# Swaps in a nanobody against a Corynebacterium septum formation initiator family protein

The target was a septum formation initiator family protein from Corynebacterium, or possibly one domain of it. Its site consisted mostly of loops, with small contributions from a strand and a helix.

Target sequence: MTVTDKDLATVGQQLGRTPRGVLEVSYYTPDGQPAVIKTTPKLEDGTPFPTLYYLTDPRLTAEASRLEVAHVMKWMEARLADDADLARDYRAAHEHYLAERNKIADLGTDFSGGGMPDRVKCLHVLIAYALAEGSQHFRLGTEAVALAAEHAQLRGSAIPADWPSVADLGIDMDQFDFSNT

Starting nanobody: QVQLVESGGGLVQAGDSLRLSCAASGRTSSDDSVGWFRQALGKEREFVAVISGGDDEIYYTDSVKGRFTISRDNAKNTVYLQMNSLKPEDTAVYYCARTRGSYDGYGFFPDDYAYWGQGTQVTVSS

Structure prediction before any mutation:
Amino acid sequence: MTVTDKDLATVGQQLGRTPRGVLEVSYYTPDGQPAVIKTTPKLEDGTPFPTLYYLTDPRLTAEASRLEVAHVMKWMEARLADDADLARDYRAAHEHYLAERNKIADLGTDFSGGGMPDRVKCLHVLIAYALAEGSQHFRLGTEAVALAAEHAQLRGSAIPADWPSVADLGIDMDQFDFSNT
Amino acid sequence: QVQLVESGGGLVQAGDSLRLSCAASGRTSSDDSVGWFRQALGKEREFVAVISGGDDEIYYTDSVKGRFTISRDNAKNTVYLQMNSLKPEDTAVYYCARTRGSYDGYGFFPDDYAYWGQGTQVTVSS
């Protein structure tokens, strides 16, 4: 994953601005679009950029916002309080994210992203992280991607065809109200 | 529609303190990032400080760490920048800015911000 001029141009179109601090594209969609970039935590002028994995595909960013409006984050956060294994998994994801970012540059903060380890504040961050690193260890990120795949019908286009389904994860889609999204 | 108004700038001597205020009117969200930028004569607008949306994570540019403190008073819908131990190189027009939600950007770049104030001049003489 090095970044090409073509990919940078596509990312610029996706974001509507010139991308900064791009180290690589961490995830390409099955239909060939760059969708997650890895960014430097600190630019040469000292500006911090704590988001290690940044979601760029508009289909994914729009769906992340729809899931947020549907209160998916509150549902996830409530489960962190009630499920010690999930809380442990989420804290491990936080520590790994922070460790990977610190290999590039130390920002002097314990904040990783997306509300980790105790809150769920941004599904865009969780989706980007899970797509960049895969579905094997980060349960809430895996769930966020699966929800997006199901609700927005993105399996095989923006999301890998073999990503766990909401059924595989034991998630009942009927619990969510998407009528206001 | 959000309107931002800065105040508190002025002419001071090196080593002095100033407190800038940024009052917001209109619809705001706790998920917005709120930040300060500055622009010295002949230079580009640069990031100074931000309260990142939602959980009040705070970041500073390296040159102001330990000297500047950003804070917020939600009852007054106002953000402050306390500037201590001012140096001549802090001389600039200071702008406050606010994002439209947490994902519009983390608040480190001007492009992240939907709303800007008009700016307040800070001049630090040696």
């Amino acid at each position: 994953m090095t970044v090409t001029d073509k990919d940078l141009a596509t990312v610029g179109q996706q974001l509507g601005r010139t991308p900064r601090g791009v180290l690589e594209v961490s995830y390409y969609t099955p239909d060939g679009q760059p969708a997650v970039i890895k960014t430097t935590p600190k630019l040469e002028d000292g500006t911090p950029f704590p988001t290690l994995y940044y979601l760029t595909d508009p289909r994914l960013t729009a769906e992340a916002s729809r899931l947020e409006v549907a209160h998916v984050m509150k549902w996830m956060e409530a489960r962190l309080a009630d499920d010690a294994d999930l809380a442990r998994d989420y804290r491990a994801a936080h520590e790994h994210y922070l460790a990977e970012r610190n290999k590039i540059a130390d920002l002097g903060t314990d904040f990783s992203g997306g509300g980790m380890p105790d809150r769920v504040k941004c599904l865009h961050v969780l989706i980007a992280y899970a797509l960049a690193e895969g579905s094997q260890h980060f349960r809430l990120g895996t769930e966020a991607v699966a929800l997006a795949a199901e609700h927005a019908q993105l399996r095989g286009s923006a999301i890998p065809a073999d990503w766990p389904s909401v059924a595989d994860l034991g998630i009942d889609m009927d619990q969510f109200d998407f009528s206001n999204t | 529609q959000v309107q931002l108004v800065e105040s508190g700038g002025g002419l001071v001597q090196a080593g002095d303190s100033l407190r800038l205020s940024c009052a917001a009117s209109g619809r705001t969200s706790s998920d917005d990032s709120v930040g300060w930028f500055r622009q010295a004569l002949g230079k580009e607008r640069e990031f100074v400080a931000v309260i990142s949306g939602g959980d009040d994570e705070i970041y500073y540019t390296d040159s102001v760490k330990g000297r500047f403190t950003i804070s917020r008073d939600n009852a007054k819908n106002t953000v402050y920048l306390q500037m201590n131990s001012l140096k001549p190189e802090d001389t600039a027009v200071y702008y406050c800015a606010r994002t439209r939600g947490s994902y519009d950007g983390y608040g480190f770049f001007p492009d992240d911000y939907a709303y800007w104030g008009q700016g307040t001049q800070v001049t630090v003489s040696s």

Every structure and binding outcome here came from computation, not experiment. Numbering ran sequentially along each chain, without an antibody scheme.

## CDR1 and CDR3

As a result of D31E in CDR1, predicted affinity held about level. The starting nanobody had no reliable pose, while the variant's longer Glu31 formed a salt bridge with target Lys121. That pairing brought no clear gain, and the swap was dropped.

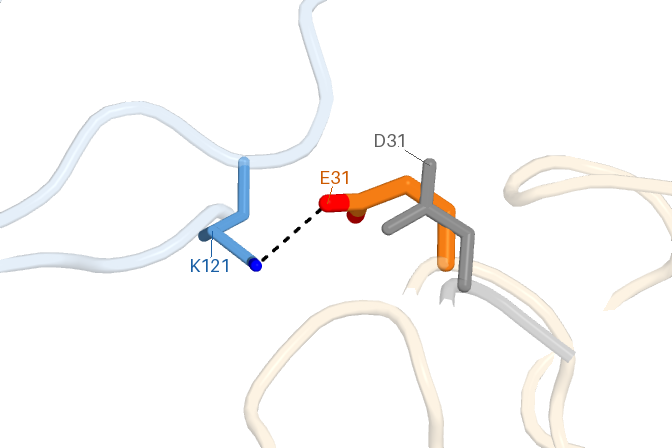
D31E near target Lys121, with the old side chain gray, the new one orange and target residues blue. These views use one predicted model apiece and draw its polar contacts as dashes; the discussion ignores those that don't recur across predictions.

My guess from the model was that Y106D in CDR3 strengthened binding. A pose emerged in which Asp106 rested against target Phe49, although that contact hardly explained a preference for a small acid. This variant became the current lead.

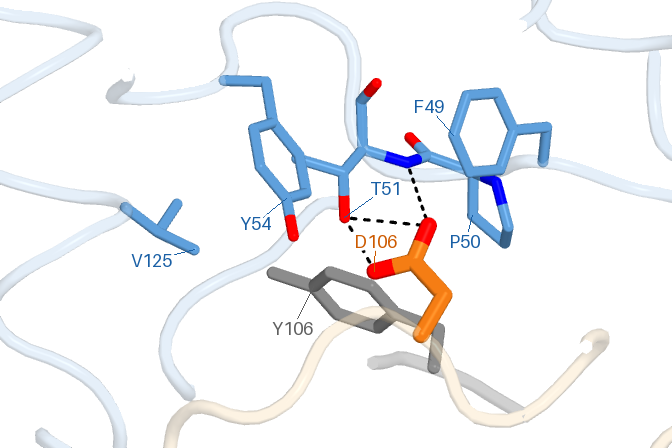
Y106D with target Phe49, Pro50, Thr51, Tyr54 and Val125.

Through Y103I + D111E, both in CDR3, predicted affinity rose. Tyr103 had packed against target Tyr54, Thr61 and His124 and hydrogen-bonded to the Leu55 backbone, whereas Ile103 made no lasting contact. Glu111 kept Asp111's salt bridge to target Arg20 but not its packing against Arg17.

Elsewhere, binder Gly53 and Asp55 engaged target Lys121, and binder Asp62 made a backbone hydrogen bond with target Gly46. These gains may have outweighed the losses, but neither swap could be credited alone. Both were carried forward.

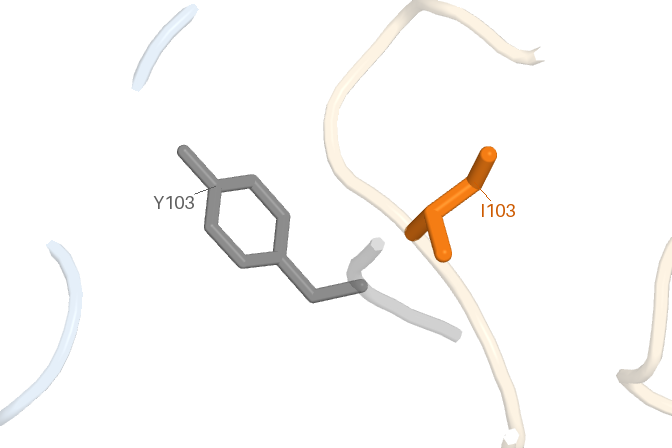
Y103I, with the old binder laid onto the new pose and no target residue close enough to draw.

In this model, D104V in CDR3 appeared to leave the nanobody worse at binding. Asp104 had sat near the like-charged target Glu68, and Val104 packed against His124 instead. Removing an apparent repulsion should have helped, so these contacts left the loss unexplained. Asp104 stayed.

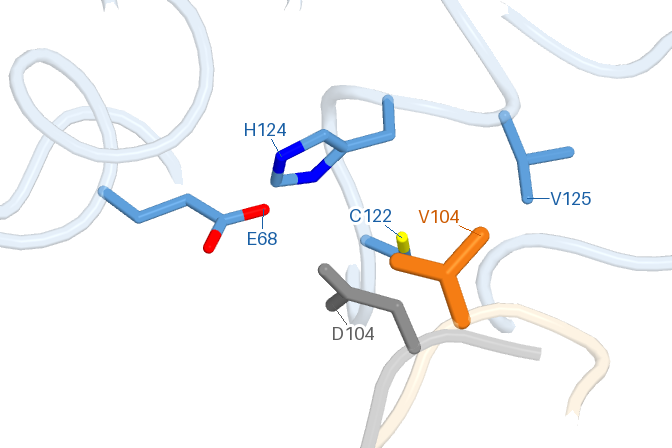
D104V with target Glu68, Cys122, His124 and Val125.

## CDR3 position 109 and the CDR2 loop

It seemed that F109Y + E111T left predicted affinity far lower. Binder Phe109 had nestled among target Arg20, Leu43, Thr47 and Phe49, with Glu111 bridging to Arg20, but the variant had no dependable pose. The added hydroxyl, the lost charge or both could have been responsible, and neither swap was kept.

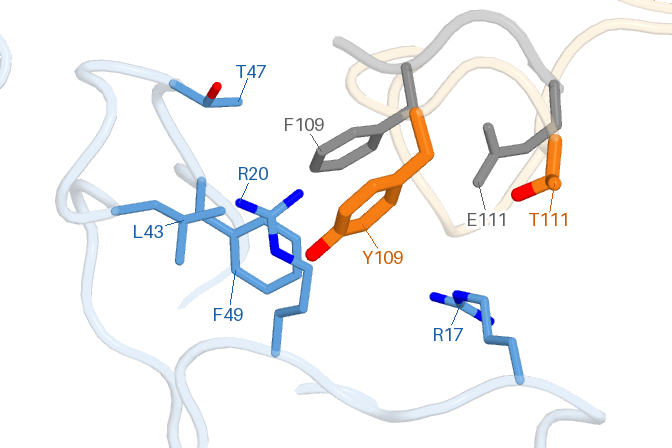
F109Y + E111T with target Arg17, Arg20, Leu43, Thr47 and Phe49.

As a result of F109G, computed affinity decreased. Without the ring, Gly109 only grazed target Thr47, and the pose shifted. Binder Gly53, Thr61 and Asp62 lost contacts with target Lys121, Gly46 and Lys42, respectively, suggesting that the ring helped position the whole nanobody. The current lead stood.

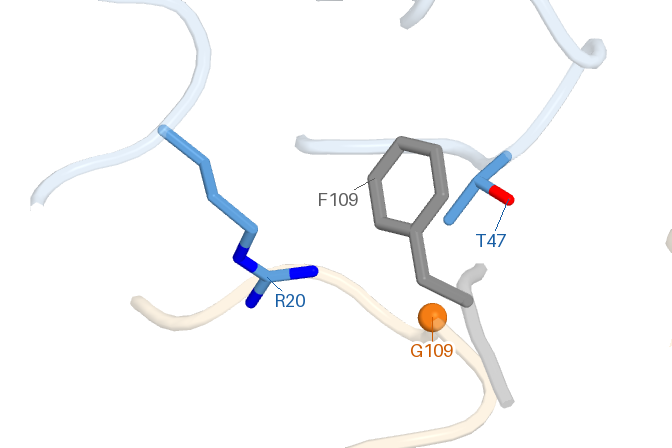
F109G with target Arg20 and Thr47, the old binder laid onto the new pose.

My reading was that D55N in CDR2 left predicted binding essentially unchanged. Asn55 still packed against target Lys121 and replaced Asp55's salt bridge with a hydrogen bond. A neutral polar partner apparently served about as well, and Asp55 was retained.

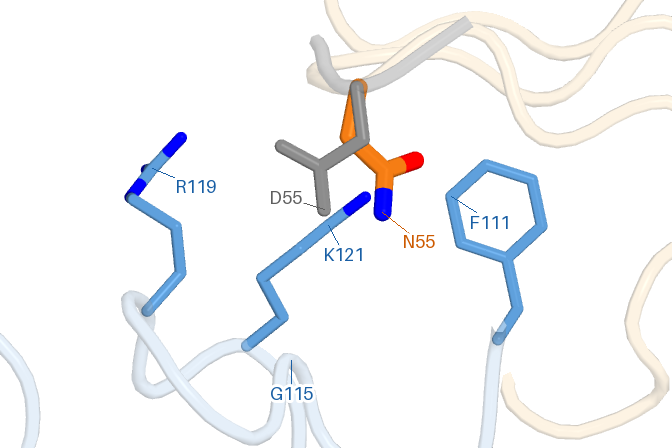
D55N with target Phe111, Gly115, Arg119 and Lys121.

With F109D, modelled affinity fell sharply, and no credible pose remained. Although target Arg20 offered a positive charge, a short carboxylate probably could not replace the ring's packing against Leu43 and Phe49. The swap was rejected.

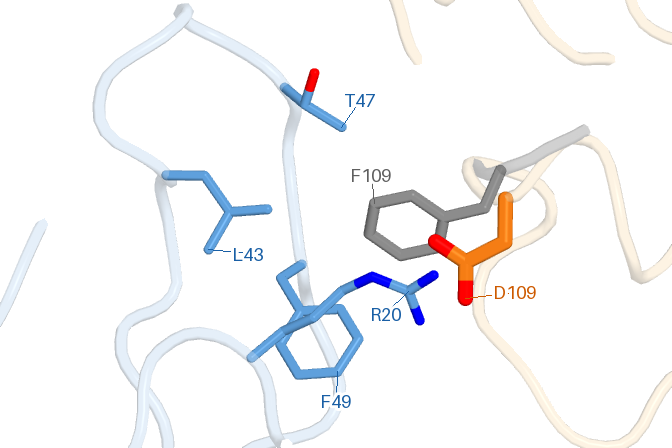
F109D with target Arg20, Leu43, Thr47 and Phe49, the variant laid onto the earlier design's pose.

In this model, F109L appeared to make the nanobody a far poorer binder, again without a reliable pose. Leucine kept the hydrophobic character but not the flat ring, so greasiness alone seemed insufficient. Phe109 stayed.

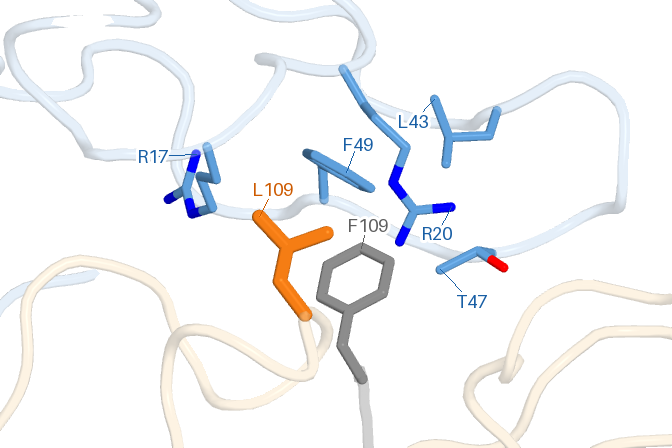
F109L with target Arg17, Arg20, Leu43, Thr47 and Phe49.

It seemed that F109H left predicted affinity far lower, and it too was discarded. Histidine offered a smaller, more polar ring and gave no trustworthy pose. The patch apparently favored phenylalanine's combination of size, flatness and hydrophobicity, though the contacts did not explain why glycine had cost less than the other replacements.

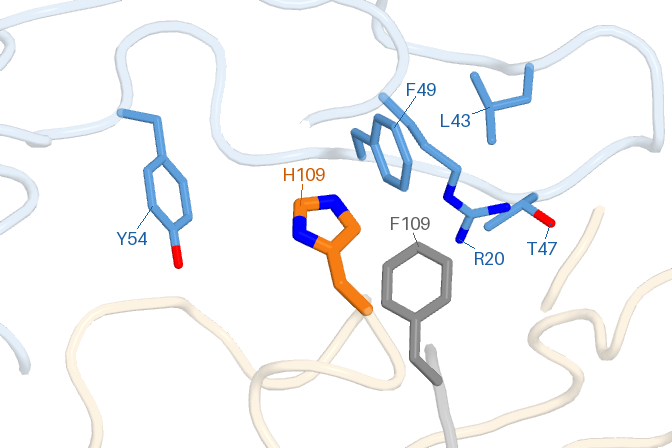
F109H with target Arg20, Leu43, Thr47, Phe49 and Tyr54.

## The middle of CDR3 and the edge of CDR2

As a result of G105P, predicted affinity increased greatly. Gly105 had made no persistent contact, whereas Pro105 packed against target Thr51, Tyr54 and Val125. Binder Asp106 gained a hydrogen bond to Tyr54, while binder Phe108 lost contact with target Thr47. Proline plausibly added nonpolar surface and stiffened the loop in a useful shape. This variant became the current lead.

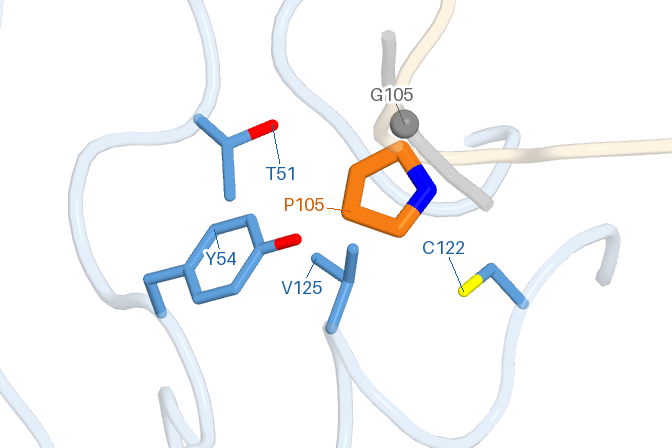
G105P with target Thr51, Tyr54, Cys122 and Val125.

My guess from the prediction was that F108A greatly weakened binding. Phe108 had lain against target Pro48 and Pro50, good partners for an aromatic face, but Ala108 merely brushed Thr47 and Pro48. Binder Pro105 lost its packing on Thr51 and Val125, and Asp106 its hydrogen bond to Tyr54, so the ring probably supported its neighbors. A new salt bridge from binder Glu111 to target Arg17 did not compensate, and Phe108 stayed.

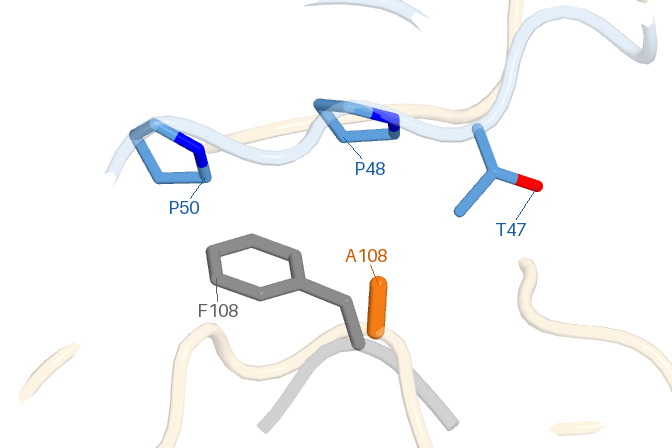
F108A with target Thr47, Pro48 and Pro50.

Through D104N, computed affinity fell. In the current lead, Asp104 now formed a salt bridge with target Lys121 and touched Cys122. Asn104 packed against Cys122 and His124 without that bridge, while the Pro105 contact with target Val125 and the Asp106 bond to Tyr54 disappeared. Because the two side chains were similar in size, charge seemed to matter. The swap was dropped.

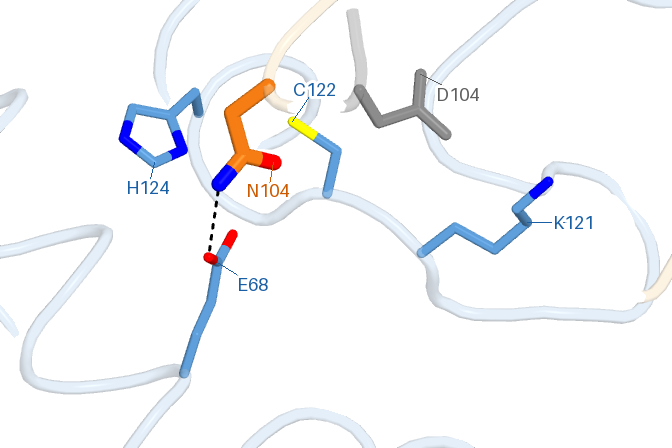
D104N with target Glu68, Lys121, Cys122 and His124.

In this model, I58F in CDR2 appeared to leave the nanobody better at binding. Ile58 had scarcely reached target Phe111, while the larger Phe58 packed against it, plausibly a favorable aromatic pairing. Binder Ser102 gained contact with target Lys121, and Asp104 with Val125 and the Gly114 backbone. Although Pro105 left Val125 and Phe109 left Thr47, this variant became the current lead.

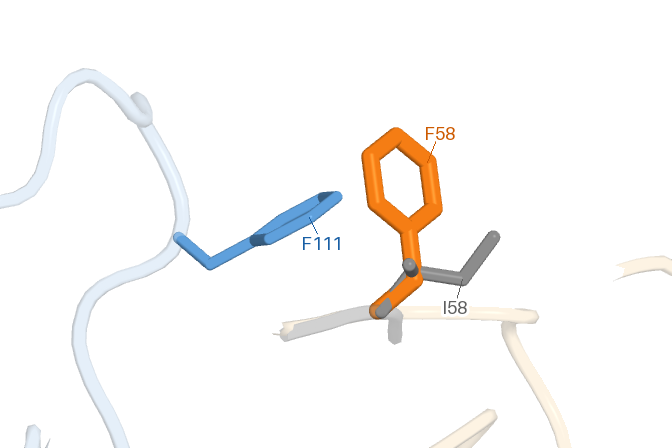
I58F with target Phe111.

It seemed that D104I left predicted affinity lower, so it was not kept. Asp104 had hydrogen-bonded to the target Gly114 backbone and packed against Cys122 and Val125, whereas Ile104 only skimmed Tyr54 and Cys122. Binder Ser102, Pro105 and Phe108 also lost contacts. With valine and asparagine failing to match it too, the carboxylate looked preferable, although its partners varied between models.

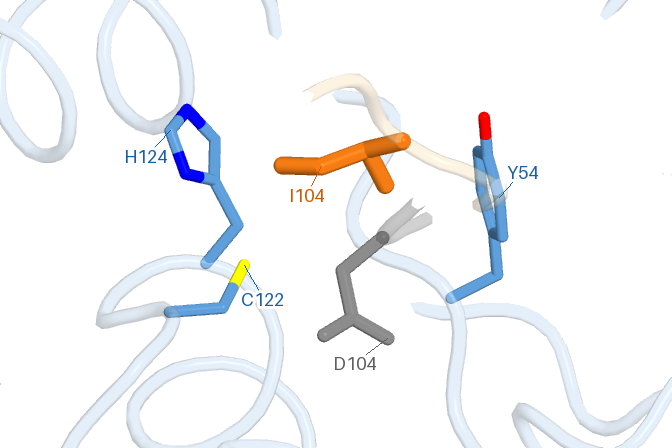
D104I with target Tyr54, Cys122 and His124, the old binder laid onto the new pose.

## The whole interface

The best design carried I58F + Y103I + G105P + Y106D + D111E. It had a confidently modelled interface and was predicted to bind far better than the start.

Final nanobody: QVQLVESGGGLVQAGDSLRLSCAASGRTSSDDSVGWFRQALGKEREFVAVISGGDDEFYYTDSVKGRFTISRDNAKNTVYLQMNSLKPEDTAVYYCARTRGSIDPDGFFPEDYAYWGQGTQVTVSS

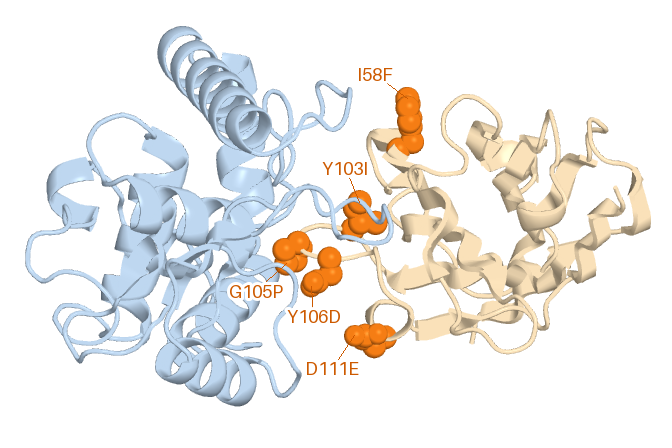
The final complex, with the target pale blue, the binder pale orange and side chains that differ from the start as orange spheres.

The predictions favored a CDR3 built around phenylalanines: Phe108 against target Pro48, Phe49 and Pro50, and Phe109 against Arg20, Leu43 and Phe49. They also favored proline at binder position 105 against target Thr51 and Tyr54, aspartate at 104 and 106 for hydrogen bonds to Gly114 and Tyr54, and an aromatic ring at 58 against target Phe111.

Around this core, binder position 55 accepted aspartate or asparagine beside target Lys121. Binder Glu111 and framework Asp62 paired with target Arg20 and Lys42, respectively, though neither was tested alone. The changes to avoid, by these predictions, were trimming Phe108, replacing Phe109 even with leucine or histidine, and neutralizing Asp104.